# Tuning a minibinder against a barstar-domain protein

The target was an Actinomycetes protein containing a barstar (barnase inhibitor) domain, and the sequence used may cover just one domain of it.

Target sequence: MASAARPLPPWLTVTTDPATAVVDGRACRTRAAFFDEVARVLRLPAYFGRNWDALTDSLRDVGPVHLVVNHAEELLDAEPPGQFATLLAVLAGAAETGLTLTLHTDPAHESRLRHRLGDALP

Starting minibinder, 82 residues: SPPLKLKIYAGEPPKITISIRRERDENGNLVLYVTIIFPDGTLELEGTIKSEDDIDRMVSQIKDEFFREVARDVALEIYRNQ

The two are predicted to dock like this:
């Protein structure tokens, strides 16, 4: 019998239901690119409307998700600040169904990311 | 309603993630979706699993032996415990 509990190195994460969804902030600098990436990693249907209301509905339907954003300093950084704030509001609403959010960045960008979050969070 | 649980990490390199999600097709067969997320790209696989040989065929697309064996072990556990 194959064991799922093999020792894993610290640089590797393995997830199953509920899955961790991981997006690269460098691929999500615009709103359209973000919707493409999130639809891909969450396997949203082809009729996904690629707008904030559609994402709100989809997150409710997919259930608990641990969302990880790598290079988070670049997430929606090519958009007006209101788009980042709207994203955070949508994610905060999904907390009711168990969504959690992890943002990875580097020390050079940490202060700027934290300021951006402070400005965007209600 | 519960507040958003948010964590911020700085200074650690991005980790590699192997994500395996399960679904059922219209005939009740197990469908596995394997995503391997690298700092600079992703590999996506899927397979309809009717036997353990189907798992081997699905993961054979993973060229790295270590990642292939990890994905295989997890997929086998899912299949055997369904």
């Amino acid at each position: 019998m194959a064991s799922a509990a093999r020792p894993l190195p610290p640089w590797l994460t393995v997830t199953t239901d509920p899955a961790t969804a991981v997006v690269d902030g460098r691929a999500c600098r615009t709103r359209a690119a973000f919707f493409d990436e999130v639809a891909r990693v969450l396997r949203l249907p082809a009729y996904f409307g690629r707008n904030w209301d559609a994402l709100t509905d989809s997150l409710r339907d997919v259930g608990p998700v641990h969302l990880v954003v790598n290079h988070a300093e670049e997430l929606l950084d090519a958009e007006p600040p209101g788009q980042f704030a709207t994203l955070l509001a949508v994610l905060a609403g999904a907390a009711e169904t168990g969504l959690t959010l992890t943002l990875h960045t580097d020390p050079a960008h940490e202060s700027r990311l934290r300021h951006r979050l402070g400005d965007a969070l209600p | 309603s519960p507040p958003l649980k948010l964590k911020i990490y700085a200074g650690e390199p991005p980790k590699i993630t192997i994500s395996i999600r399960r679904e059922r097709d219209e005939n009740g067969n197990l469908v596995l979706y394997v995503t391997i997320i690298f700092p600079d790209g992703t590999l996506e696989l899927e397979g309809t699993i009717k036997s353990e040989d189907d798992i081997d065929r699905m993961v054979s697309q993973i060229k790295d032996e270590f990642f292939r064996e990890v994905a295989r072990d997890v997929a086998l556990e899912i299949y055997r415990n369904q």

The site included two target strands, one running from Leu12 to Thr15 and the other from Thr100 to Thr105. A loop carrying Pro9 and Trp11 led into the first, while helical residues such as Leu91, Arg114 and Leu117 lay near the second. In the starting design, binder strand 1 formed backbone hydrogen bonds along the Thr100 strand, and binder strand 2 did the same along the Leu12 strand. Binder helix 2 lay against the Trp11 loop.

All structures and binding outcomes here were computed, not measured. Each mutant was made from the best design so far, called the reference, and compared with it.

## 1. R22S

R22S, in binder strand 2, was predicted to be tolerated, and the starting design remained the reference. Arg22 had formed a salt bridge with target Asp17, whereas the short, neutral serine found no lasting partner. That charge pair apparently contributed little.

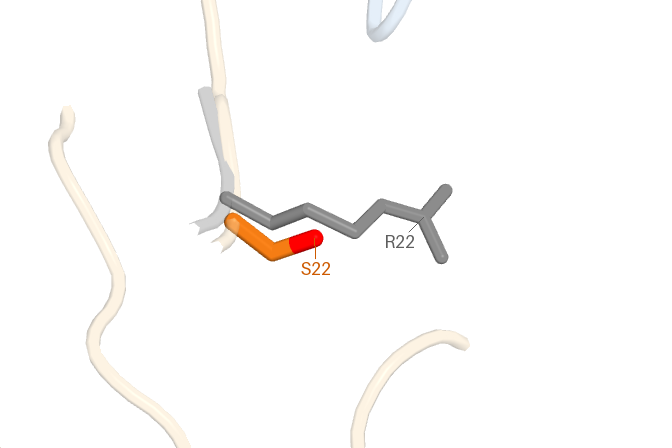
R22S with the old binder laid onto the new pose, the old side chain gray and the new one orange; target residues, blue in close-ups, were too distant to draw. In every panel, a dashed line is a polar contact in that particular model; the text counts only contacts that most of the models share.

## 2. P2I

P2I, in the binder's N-terminal loop, left the modelled interaction about as strong as before and was not kept. Proline had rested against target Glu96, and isoleucine reached Ala95 as well. Meanwhile, binder Ser1 left Glu96 and binder Lys15 lost its hydrogen bond to the backbone of target Pro10, so gains and losses may have cancelled.

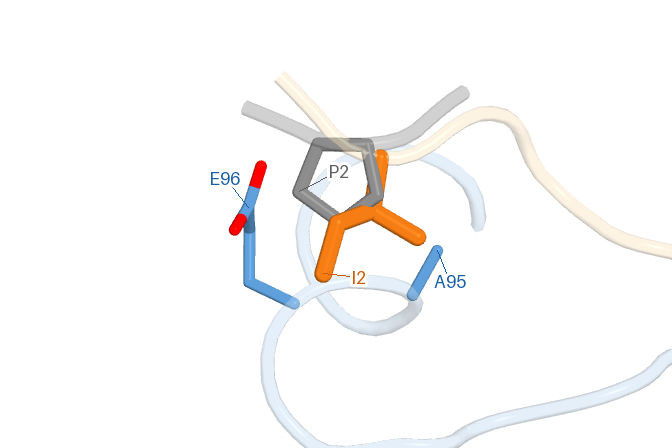
P2I beside target Ala95 and Glu96.

## 3. L76W

The predicted effect of L76W, in binder helix 2, was neutral, so the reference stayed. Neither leucine nor tryptophan engaged the target consistently, which suggested that the larger ring had nothing to bury itself against. The bond from binder Lys15 to target Pro10 again disappeared at no evident cost.

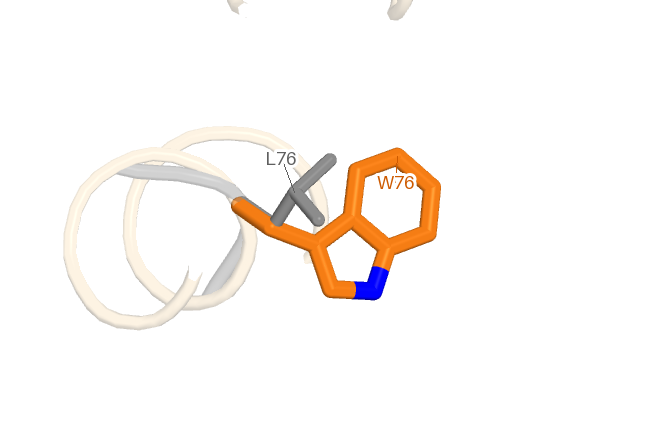
L76W with the old binder laid onto the new pose and no target residue near enough to draw.

## 4. E44D

E44D, in binder strand 4, performed on a par with the reference in silico and was set aside. Glu44 had formed a salt bridge with target Arg40. Aspartate, equally charged but one carbon shorter, only grazed target Arg43, and binder Arg21 lost contact with target Ala19. This salt bridge also seemed dispensable.

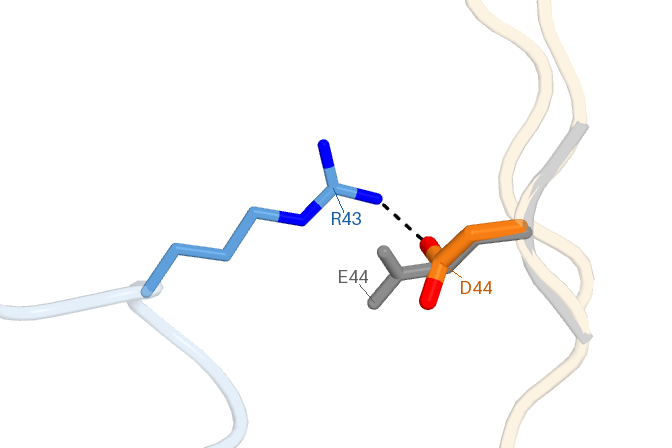
E44D near target Arg43, with the old binder laid onto the new pose.

## 5. I16V

I16V, in binder strand 2, outperformed the reference by a wide margin in silico and took its place. Like isoleucine, valine made backbone hydrogen bonds with target Trp11 and Thr13 and nestled against Trp11 and Leu12. Binder Lys15 lost its bond to target Pro10.

These contacts did not explain the gain. Valine keeps the beta branching that suits a strand but has one carbon fewer, which may have let the paired strands settle together more comfortably.

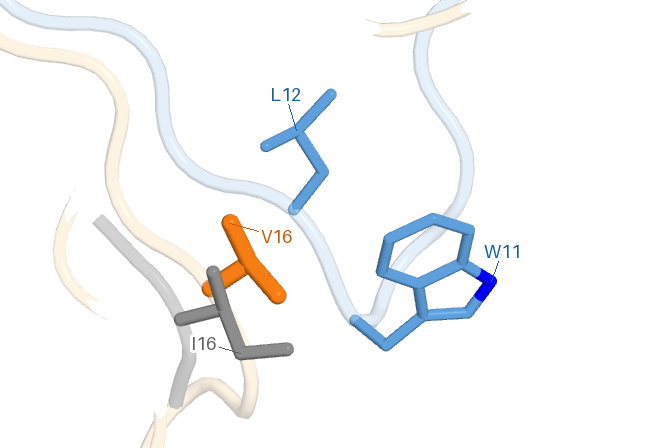
I16V against target Trp11 and Leu12.

## 6. P14A

P14A, in the binder loop between strands 1 and 2, was predicted to be severely damaging and was dropped. Proline had only brushed target Trp11, Thr13 and His104, and alanine brushed Trp11 alone. With contacts so light, proline's value more plausibly lay in restricting the backbone and shaping the turn between the strands.

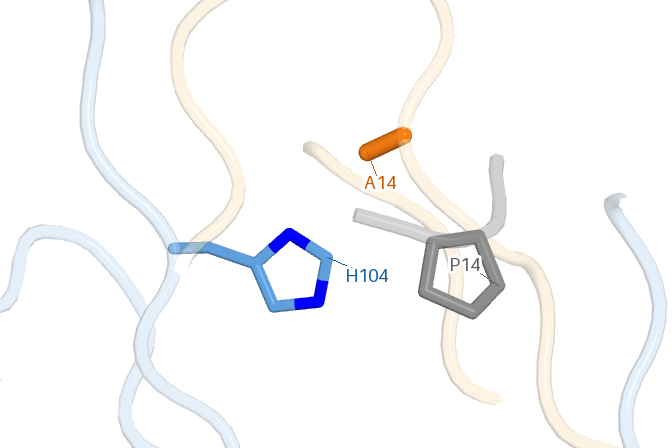
P14A near target His104, with the old binder superimposed on the new pose.

## 7. F66K

With F66K, in binder helix 2, the modelled interaction got much weaker, so Phe66 stayed. Its ring had covered target Pro9, Trp11 and Leu12, while lysine reached only Trp11. A flexible, charged side chain was probably a poor cover for this nonpolar patch.

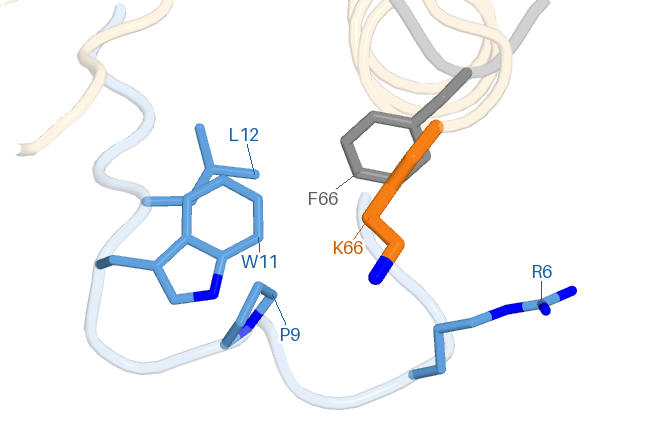
F66K among target Arg6, Pro9, Trp11 and Leu12.

## 8. K5I

K5I, just before binder strand 1, was expected neither to help nor to hurt, and was not adopted. Both residues leaned on target Thr100 and made a backbone hydrogen bond with Leu101, while binder Leu4 gained contact with target Ala95. Lysine's charge appeared unnecessary here.

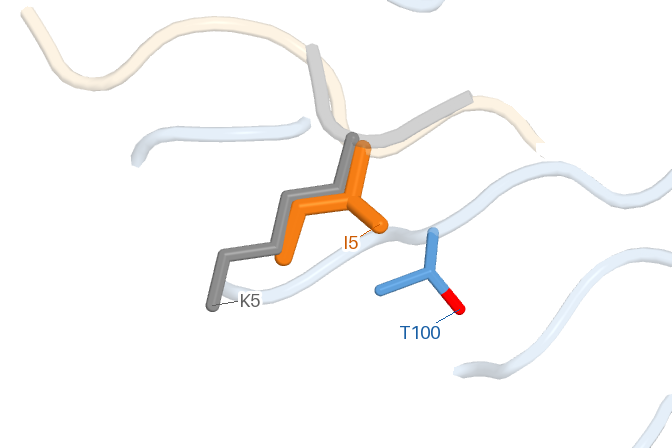
K5I beside target Thr100.

## 9. V74L

V74L, in binder helix 2, underperformed in silico and was discarded. Valine had skimmed target Met1, Val14 and Thr16. Leucine sat more fully against Val14, and binder Thr17 gained contact with target Thr13. The added contacts did not account for the decline, although the longer side chain may have nudged the helix out of a better position.

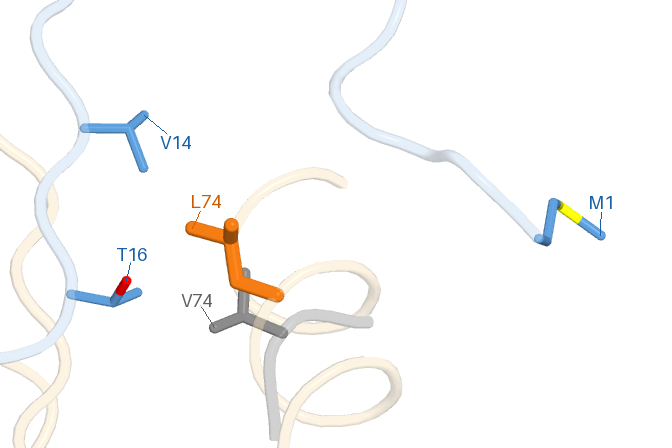
V74L with target Met1, Val14 and Thr16.

## 10. V70D

The predicted effect of V70D, also in helix 2, was strongly negative, and the reference stood. Valine had lightly touched target Leu8 and Val14. The mutant could not be placed reliably on the target, so its contacts were unknown. A likely cause was the cost of stripping water from a carboxylate among nonpolar neighbours.

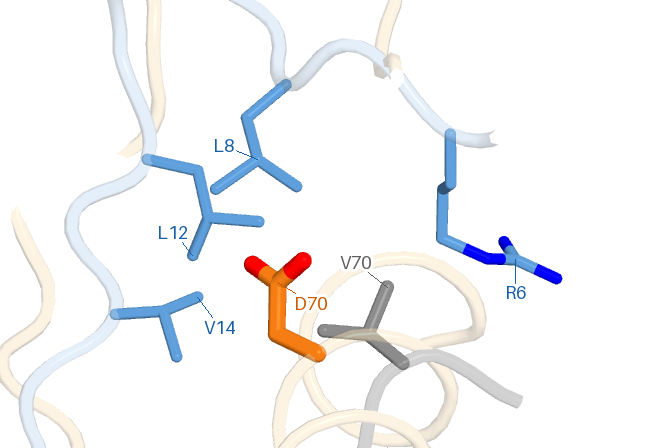
The V70D mutant laid onto the earlier design's pose, with target Arg6, Leu8, Leu12 and Val14.

## 11. K5F

K5F was expected to hurt, so lysine remained. Phenylalanine preserved the contact with target Thr100 and the backbone bond with Leu101, leaving the decline unexplained. Since isoleucine had been tolerated here, the ring's bulk or shape was a likelier problem than the lost charge.

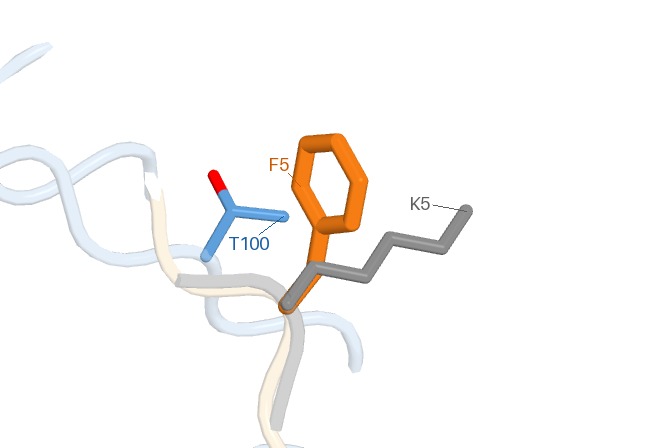
K5F next to target Thr100.

## 12. K7Q

K7Q, in binder strand 1, was predicted to be tolerated but did not displace the reference. Glutamine retained lysine's backbone hydrogen bonds with target Leu101 and Leu103. Such bonds use no side-chain atoms, which probably explained why removing the charge mattered little.

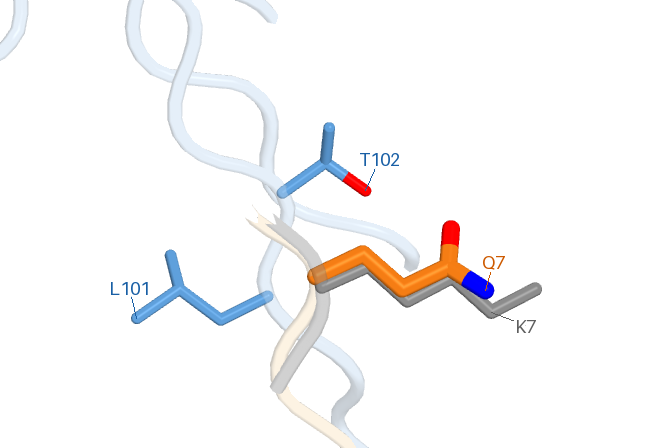
K7Q alongside target Leu101 and Thr102.

## 13. I8T

I8T, the next position along strand 1, made the modelled interaction far weaker and was rejected. Isoleucine had lain against target Arg114 and Leu117, whereas the mutant gave no trustworthy binding arrangement. Threonine is also beta-branched, but smaller and polar, so it presumably made a poor partner for leucine and the hydrocarbon stem of arginine.

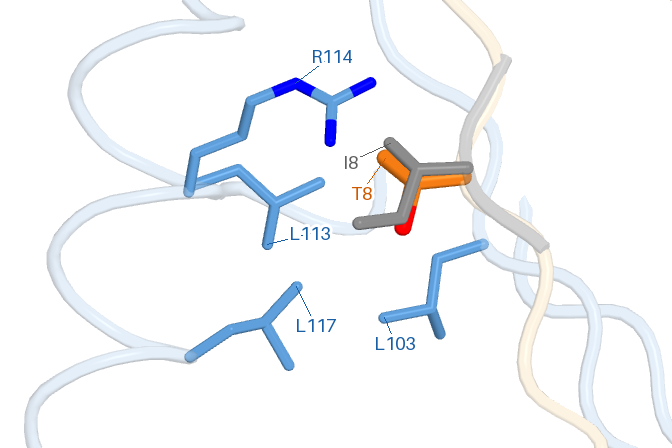
I8T among target Leu103, Leu113, Arg114 and Leu117.

## 14. P13D

P13D, in the loop joining binder strands 1 and 2, had a negative predicted effect and was not retained. Proline had rested on target His104, while aspartate held no stable contact. The lost packing, a looser turn or both could have been responsible.

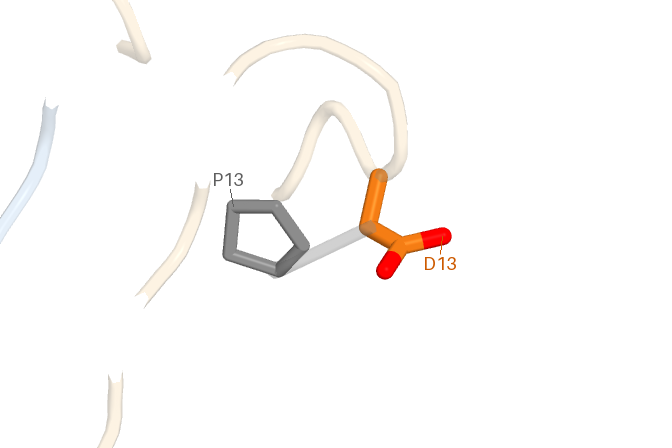
P13D with the old binder laid onto the new pose and no target residue within drawing distance.

## 15. F67A

F67A, in binder helix 2, was predicted to be damaging, leaving the reference unchanged. Phenylalanine had pressed against target Trp11, and alanine no longer reached the target. Binder Phe66 gained contact with target Arg6, but this apparently could not make up for the nonpolar cover lost at Trp11.

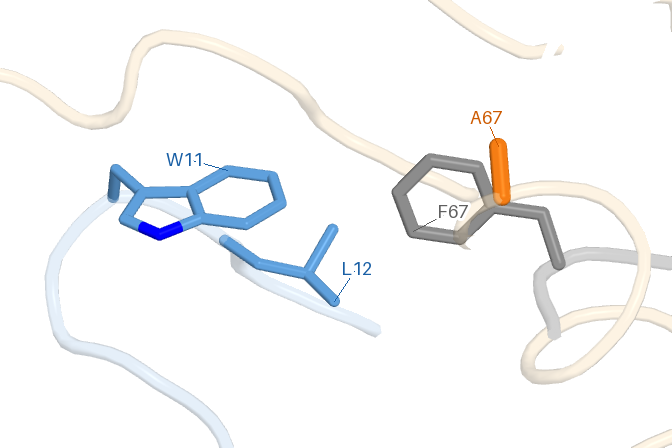
F67A facing target Trp11 and Leu12.

## 16. K7F

The K7F mutant underperformed the reference in silico and was dropped. The backbone bonds to target Leu101 and Leu103 persisted, and the ring added contact with Thr102, so the contacts offered no clear cause. Given the tolerance for glutamine, a rigid aromatic group may have crowded the paired strands.

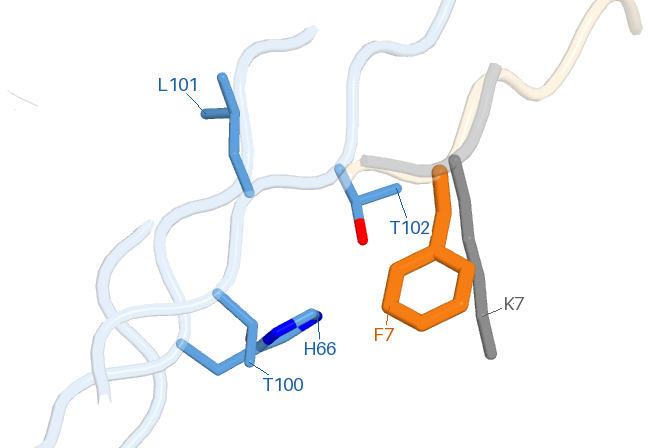
K7F with target His66, Thr100, Leu101 and Thr102.

## 17. F67L

F67L was predicted to be advantageous, and this mutant, carrying I16V+F67L, became the reference. Phenylalanine had contacted target Trp11, whereas leucine engaged both Trp11 and Leu12. Neighbouring binder Phe66 gave up its own contact with Leu12. Together with the alanine result, this suggested that the position needed a substantial nonpolar side chain, and that a branched one fitted better than a flat ring.

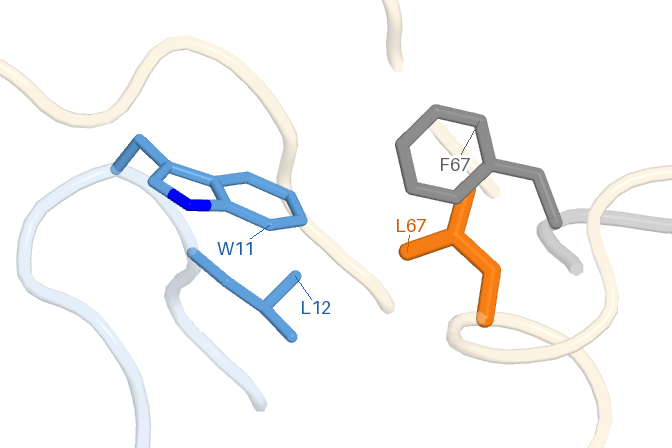
F67L facing target Trp11 and Leu12.

## 18. K15M

With K15M, just before binder strand 2, the modelled interaction got weaker, so lysine was retained. Both side chains lay against target Trp11, but the mutant lacked the backbone hydrogen bond to it. Binder Ala10 gained contact with target Thr105, while binder Glu44 lost its salt bridge, by then made with target Arg43. These scattered changes hinted at a small, unfavorable shift in the binder's seating.

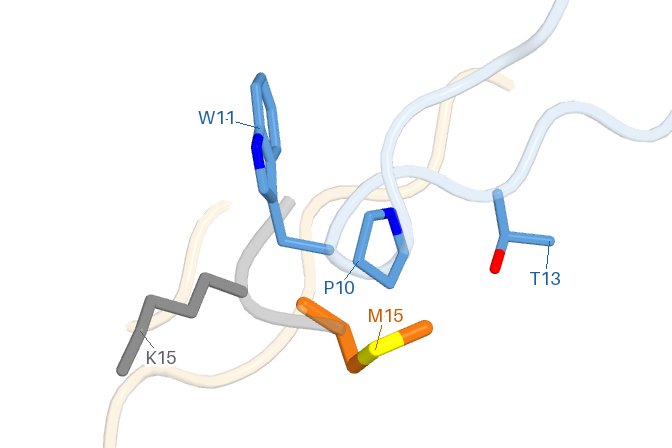
K15M near target Pro10, Trp11 and Thr13, with the old binder laid onto the new pose.

## 19. K7D

The predicted effect of K7D was neutral, and the reference held. Aspartate kept the backbone bonds with target Leu101 and Leu103 despite reversing the charge. Positive, neutral and negative polar residues thus performed alike here, consistent with a position that worked mainly through its backbone.

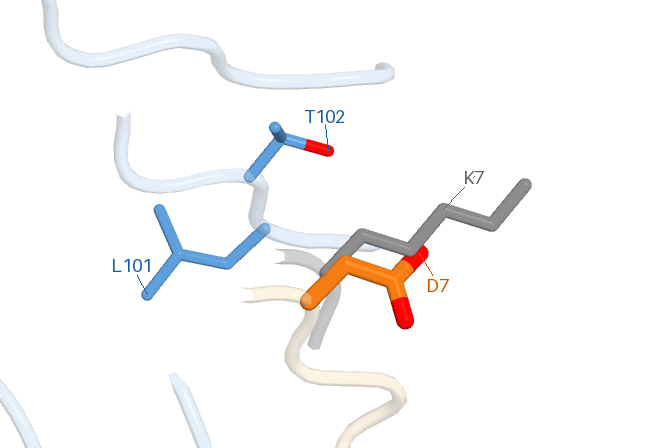
K7D alongside target Leu101 and Thr102.

## The final design

The best design was I16V+F67L. It far outperformed the starting binder in silico, and its interface was predicted with confidence.

Final sequence: SPPLKLKIYAGEPPKVTISIRRERDENGNLVLYVTIIFPDGTLELEGTIKSEDDIDRMVSQIKDEFLREVARDVALEIYRNQ

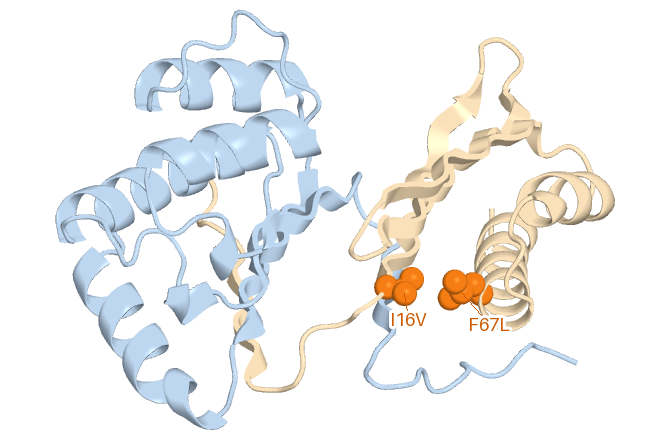
The whole final complex, with the target pale blue, the binder pale orange and the side chains changed by I16V+F67L as orange spheres.

## What this target wants from a binder

The predictions favored backbone pairing along both target strands. Binder residues 5, 7, 9 and 11 followed target Leu101, Leu103 and Thr105, while binder residues 15, 16, 18 and 20 followed Trp11, Thr13 and Thr15. Between these stretches, binder Pro13, Pro14 and Lys15 were each preferred to the replacement tried, possibly because they held the connecting loop in shape.

Around that framework, the models favored nonpolar side chains of well-matched size. The patch at target Trp11 and Leu12 was best served by binder Val16, Phe66 and Leu67, and the surface at target Arg114 and Leu117 by binder Ile8. Valine was the preferred residue at binder positions 70 and 74. Binder Leu4, Leu6, Tyr9 and Ile18 also lay against the target, but their importance went untested.

The changes to avoid, by these predictions, were a charge at binder position 66 or 70, a small polar residue at 8, trimming 67 to alanine, enlarging 74 to leucine, and phenylalanine at 5 or 7. Charge at 5 and 7 and the starting salt bridges from 22 and 44 mattered little. Extra contact alone was a poor guide: both predicted gains came from exchanging a nonpolar side chain beside target Trp11 and Leu12 for a somewhat smaller one.